User: How can a small helical binder cover a site where greasy side chains lie among charged and polar ones, without leaving those polar groups short of partners? The target is a peptidase A2 domain-containing protein from Bacteroidota, and the binder has 73 residues.

Target sequence: MAKIPVELIELEHHNYHLLVQGKFEDGEKGYWIIDTGASKTVFDKKLEQYYTLVEPASDEEYQSAGISEGMVETGVGELQAMAFGKLKIKAQKVALINLEHVNEIYRKYRDVRICGLLGSDLLKKYQCVIDYKYETISFSRPRK

Starting binder: GDKEEILKQMERHLKQMRRELTDKKLKKELDKELKKFKKLAKNAKDEEDFKEAVSFFFRIVLRFIRAEASFFQ

Reply: It has to match the surface patch by patch. In the starting model, its first helix lies along the target helix bearing His101 and Ile105, while its third reaches from target Tyr109 across to Asp35 and Ile97. All structures and effects on binding here are computed predictions, not measurements. Each variant is made from the template, meaning the best design so far.

User: Binder His13 hydrogen-bonds to target His101 and rests against Glu104 and Ile105. Does changing histidine 13 to asparagine favour or disfavour binding?

Reply: It is predicted to favour binding, and this variant becomes the template. Asn13 hydrogen-bonds to target Glu104 and the backbone of His101, while binder Gln9 gains a hydrogen bond to Glu104 and contact with Ile105. The compact amide probably fits the polar groups of this helix better than the ring does.

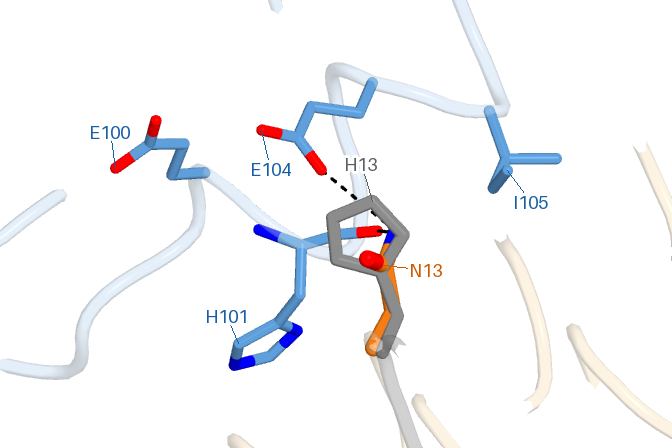
Histidine 13 to asparagine, with the old side chain gray, the new one orange, and target Glu100, His101, Glu104 and Ile105 blue. Only one of the repeated predictions is pictured each time, with dashes for its possible hydrogen bonds; the text counts only contacts that most of the models share.

User: Binder Glu52 grazes target His13, and binder Ala69 touches target Lys40. Is binding diminished with glutamate 52 to alanine plus alanine 69 to leucine?

Reply: Yes, predicted binding is diminished, so the template stays. Ala52 skims target Glu12, and Leu69 meets target Ala38, Lys40 and Val42. Binder Ile65 loses its contact with Val42, so leucine may be displacing a neighbour, though neither replacement is tested alone.

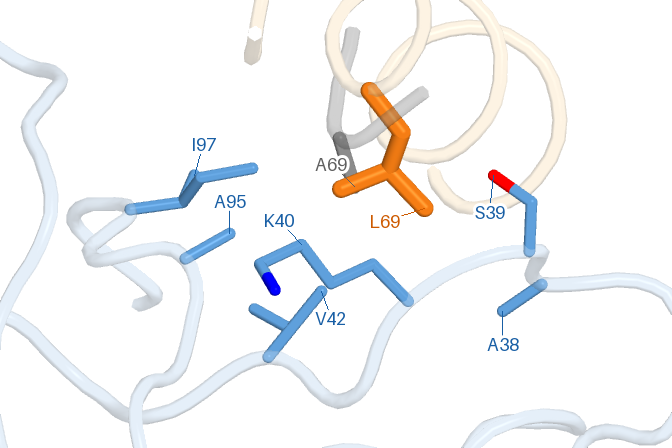
Alanine 69 to leucine, near target Ala38, Lys40 and Val42.

User: Binder Glu68 lies against target Ile97. Does glutamate 68 to tryptophan make a worse binder than the template?

Reply: Yes, it is predicted to bind worse and is dropped. Trp68 touches the same Ile97, so the contacts do not explain the loss. The large ring finds no additional partner.

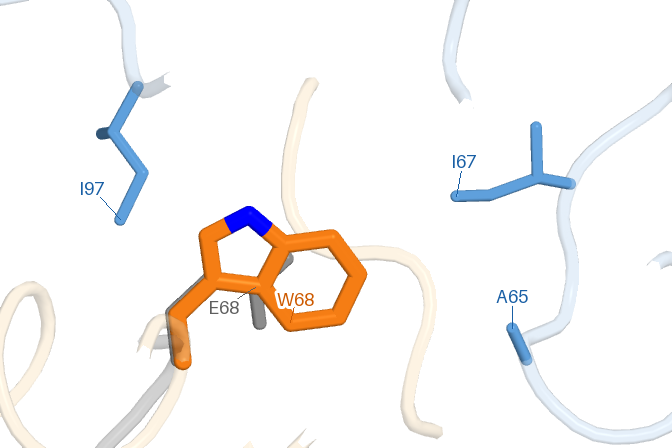
Glutamate 68 to tryptophan, with target Ala65, Ile67 and Ile97.

User: Take lysine 51 to arginine, phenylalanine 57 to isoleucine and alanine 69 to leucine. On the target, the lysine touches Glu12 and His13, the phenylalanine Ile105, and the alanine Lys40. Is the combination neutral?

Reply: No, it is computed to be highly detrimental and is discarded. Arg51 only brushes target Leu11 and Tyr109, Ile57 keeps Ile105, and Leu69 again meets Ala38, Lys40 and Val42. Binder Gln9 and Asn13 lose their respective hydrogen bonds to target Glu104 and the His101 backbone, suggesting that the replacements together unsettle the first helix.

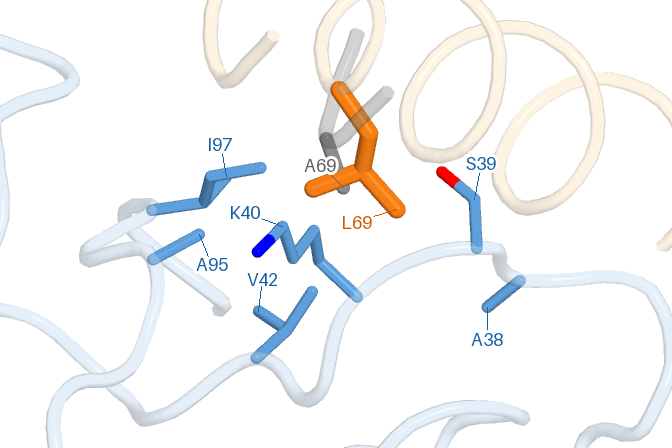
Alanine 69 to leucine in this combination, beside target Ala38, Lys40 and Val42.

User: Binder Asp2 has no lasting contact with the target. Does aspartate 2 to alanine favour or disfavour binding?

Reply: It does neither in the predictions, and the template is unchanged. Ala2 also sits away from the target, which likely explains the indifference.

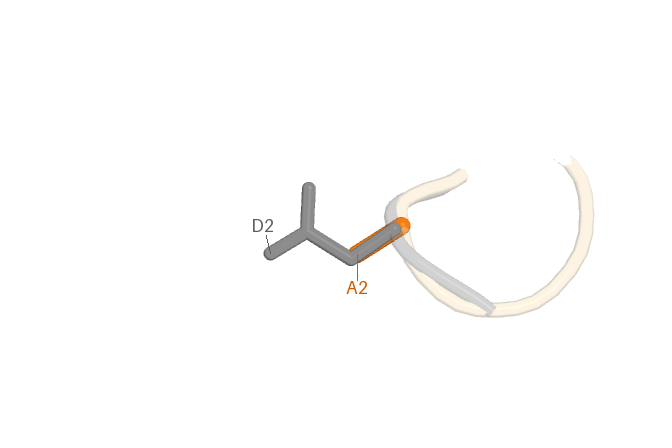
Aspartate 2 to alanine, with no target residue near enough to draw.

User: Is binding diminished with phenylalanine 50 to asparagine, serine 55 to glutamine and phenylalanine 72 to asparagine? Phe50 grazes target Tyr109, Ser55 skims target Glu12, His13 and Asn15, and Phe72, in the binder's tail, covers target Gly75, Val76 and Ala95.

Reply: Yes, modelled binding is diminished, and the variant is set aside. Gln55 hydrogen-bonds to the backbone of target His13 and touches Asn15, but neither asparagine holds a steady contact. Losing the nonpolar rings plausibly costs more than the new bond returns.

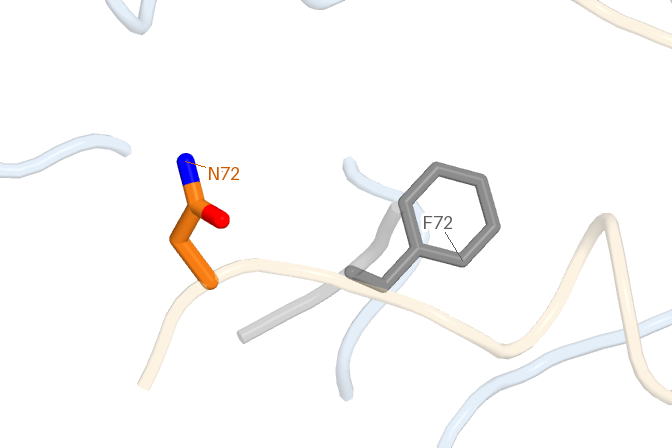
Phenylalanine 72 to asparagine, with the old binder laid onto the new pose and no target residue near enough to draw.

User: Binder Arg66 forms a salt bridge with target Asp35 and touches Gly37 and Ala38, while Phe72 covers the patch around target Val76. Is the binder worse after arginine 66 to methionine and phenylalanine 72 to tyrosine?

Reply: Yes, it is expected to bind far worse, so the template stands. Met66 touches only target Ala38, and Tyr72 lies on target Gly75, Ala95 and Ile97. Depriving Asp35 of its positive partner is a likely cause, although the tyrosine may contribute.

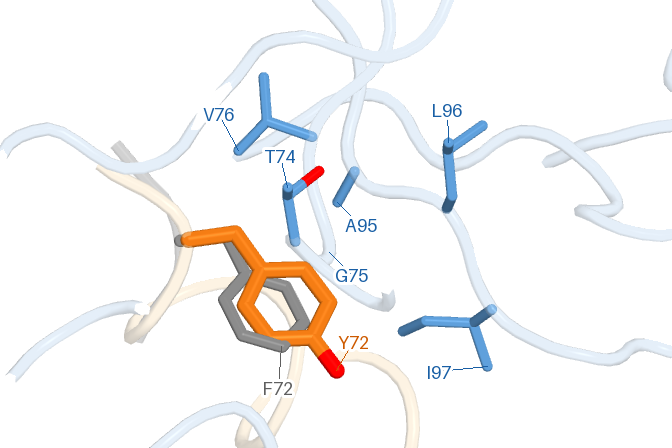
Phenylalanine 72 to tyrosine, with target Gly75, Val76, Ala95 and Ile97.

User: Consider isoleucine 6 to phenylalanine, glutamine 16 to lysine and lysine 51 to arginine. Ile6 touches target Lys108, Gln16 has no steady partner, and Lys51 meets target Glu12 and His13. Is this set neutral?

Reply: No, it is predicted to be beneficial, and all three enter the template. Phe6 spans target Ile105, Lys108 and Tyr109, Lys16 reaches target His101, and Arg51 keeps Glu12. Binder Ile65 gains target Leu99, while Phe72 leaves target Val76. Broader coverage of the target helix may explain the gain, but no single replacement can be credited.

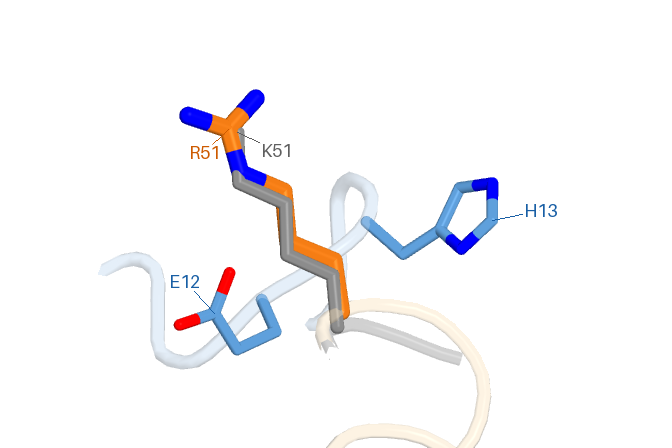
Lysine 51 to arginine, beside target Glu12 and His13.

User: Binder Phe72 now rests on target Gly75, Ala95 and Ile97. Does phenylalanine 72 to valine favour or disfavour binding?

Reply: Neither, by the prediction, so Phe72 stays. Val72 touches target Gly75, Val76 and Ala95, suggesting that a smaller nonpolar side chain serves this patch about as well as a ring.

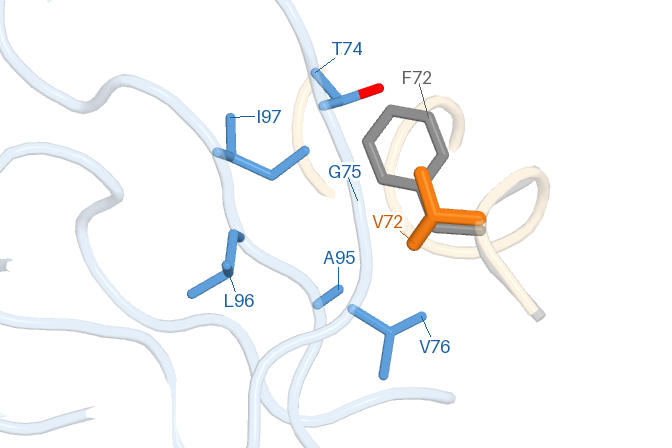
Phenylalanine 72 to valine, with target Gly75, Val76, Ala95 and Ile97.

User: Binder Phe50 lightly touches target Tyr109, and binder Glu52 now has no steady partner. Is binding diminished with phenylalanine 50 to tyrosine and glutamate 52 to aspartate?

Reply: No, computed binding is about the same, and the template is retained. Tyr50 only brushes target Glu12 and Tyr109, and Asp52 stays unengaged. These conservative replacements at the rim probably alter too little to matter.

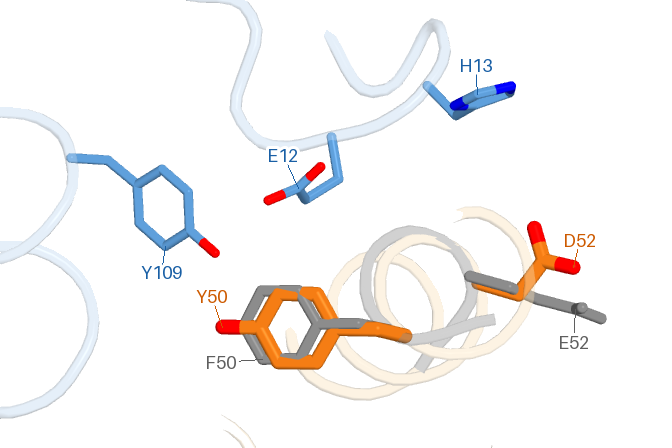
Phenylalanine 50 to tyrosine and glutamate 52 to aspartate, with target Glu12, His13 and Tyr109.

User: Is the binder worse after arginine 66 to lysine, where the arginine pairs with target Asp35 and touches Gly37 and Ala38?

Reply: No, it is predicted to bind about equally, and Arg66 remains. Lys66 preserves the salt bridge and the Ala38 contact. Set beside the methionine variant, this suggests that positive charge matters more here than the exact shape of the group carrying it.

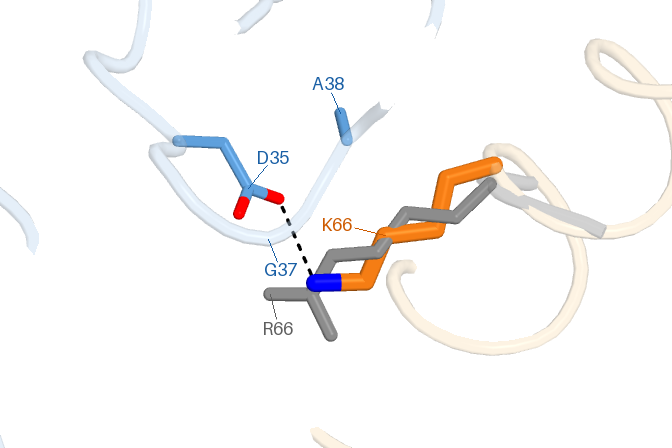
Arginine 66 to lysine, with target Asp35, Gly37 and Ala38.

User: Binder Val54, in the third helix, leans on target Tyr109. Is valine 54 to proline neutral for binding?

Reply: Yes, it is modelled as neutral and is not adopted. Pro54 touches target Glu12 instead, and binder Ile65 loses target Leu99. Proline usually strains a helix, and the contacts do not show why it is tolerated here.

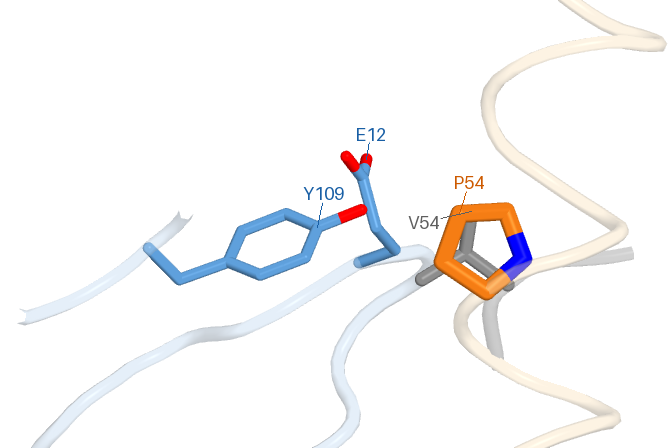
Valine 54 to proline, with target Glu12 and Tyr109.

User: Binder Phe6 spans target Ile105, Lys108 and Tyr109, Phe57 also meets Ile105, and Phe72 covers target Gly75, Ala95 and Ile97. Does changing phenylalanines 6, 57 and 72 to methionine favour or disfavour binding?

Reply: It strongly disfavours predicted binding, so the rings stay. Met6 keeps only Lys108 and Met57 scarcely reaches Ile105, while Met72 retains its partners. Binder Gln9 and Met10 also lose Ile105, and Asn13 loses its bond to the target His101 backbone. Eroded packing around Ile105 is the likely cause, as flexible chains may fill this space less well than flat rings.

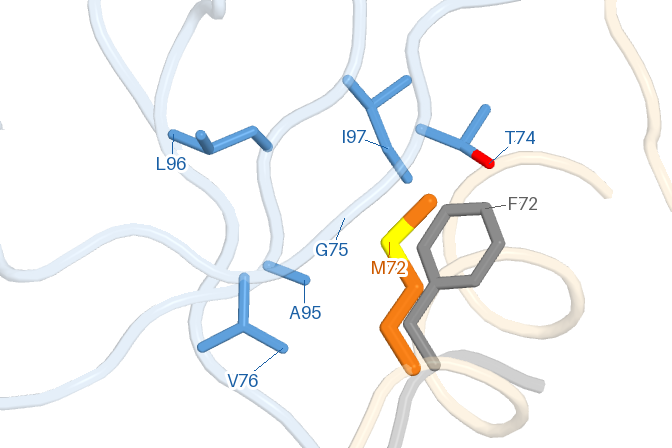
Phenylalanine 72 to methionine, with target Gly75, Ala95 and Ile97.

User: Binder Glu52 has no steady contact, and binder Val61 sits against target Val102. Is binding diminished with glutamate 52 to lysine and valine 61 to alanine?

Reply: No, it is predicted to be enhanced, and both join the template. Lys52 grazes target Glu12, and Ala61 only brushes Val102. Binder Met17 now reaches Val102, and binder Phe50 settles on target Tyr109. A smaller side chain may let the helices seat more closely, and lysine may suit the acidic Glu12, but the two effects cannot be separated.

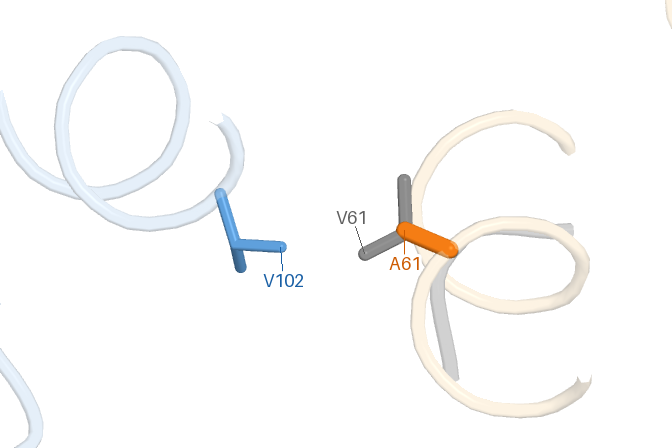
Valine 61 to alanine, beside target Val102.

User: Binder Phe6 still spans target Ile105, Lys108 and Tyr109, and Asn13 bonds to target Glu104 and the His101 backbone. Is the binder worse after phenylalanine 6 to tyrosine and asparagine 13 to glutamine?

Reply: Yes, it is computed to bind worse, and the template holds. Tyr6 keeps those contacts and adds a hydrogen bond to the Ile105 backbone. Gln13 bonds to His101, but lacks asparagine's bonds to that residue's backbone and to Glu104. Binder Met17 and Phe50 lose their recently gained contacts. The longer amide, the added hydroxyl or both may shift the fit.

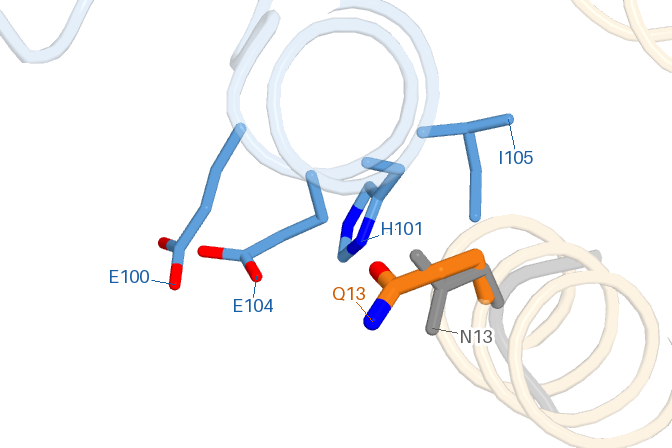
Asparagine 13 to glutamine, with target His101, Glu104 and Ile105.

User: Binder Gln9 touches target Ile105, and Phe72 lies on target Gly75 and Ala95. Are glutamine 9 to leucine and phenylalanine 72 to leucine together neutral?

Reply: Yes, they are neutral for predicted binding and are not carried forward. Leu9 meets target Glu104, Ile105 and Lys108, while Leu72 keeps only Gly75. Binder Ser70 gains a hydrogen bond to target Ser39, and Met17 loses target Val102, so gains and losses may cancel.

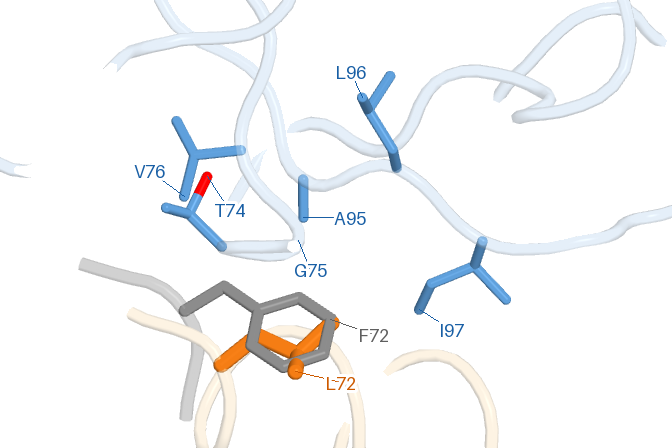
Phenylalanine 72 to leucine, with target Gly75, Val76 and Ala95.

User: Which design is best overall?

Reply: It is the template carrying isoleucine 6 to phenylalanine, histidine 13 to asparagine, glutamine 16 to lysine, lysine 51 to arginine, glutamate 52 to lysine and valine 61 to alanine. It is predicted to bind far better than the start, with a confidently modelled interface.

Final binder: GDKEEFLKQMERNLKKMRRELTDKKLKKELDKELKKFKKLAKNAKDEEDFRKAVSFFFRIALRFIRAEASFFQ

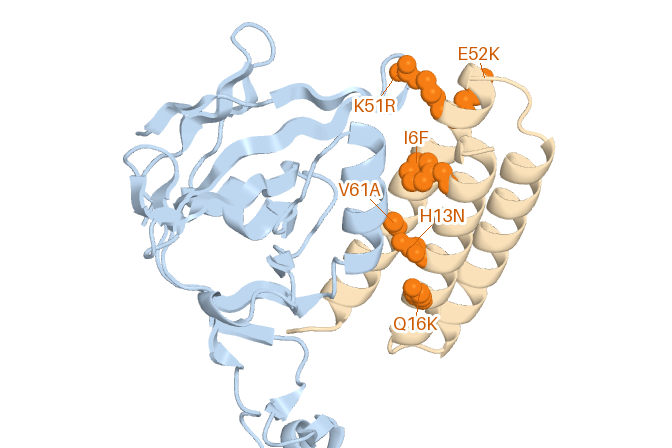
The whole final complex, with the target pale blue, the binder pale orange and the side chains that differ from the start as orange spheres.

User: What does this target want from a binder?

Reply: The predictions favour broad nonpolar cover around target Ile105, supplied by binder Phe6, Met10, Phe57 and Phe58. Beside it they favour a short amide at binder position 13, bonding to target His101 and Glu104, which is the only gain traced to a single replacement. Binder Leu62 and Ile65 extend the nonpolar contact to target Leu117 and Ile97, and binder Glu20 bonds to target Asn98 and His101, though these three are never varied.

They also favour arginine or lysine at binder position 66, opposite target Asp35, and a nonpolar residue at 72, where valine suffices. A small residue at 61 and lysine at 52 are favoured as a pair.

They disfavour tryptophan at 68. They also disfavour combinations that replace Phe57, remove the charge at 66, put leucine at 69, turn Phe50 and Phe72 into asparagine, or pair tyrosine at 6 with glutamine at 13, although the individual blame in those variants remains uncertain.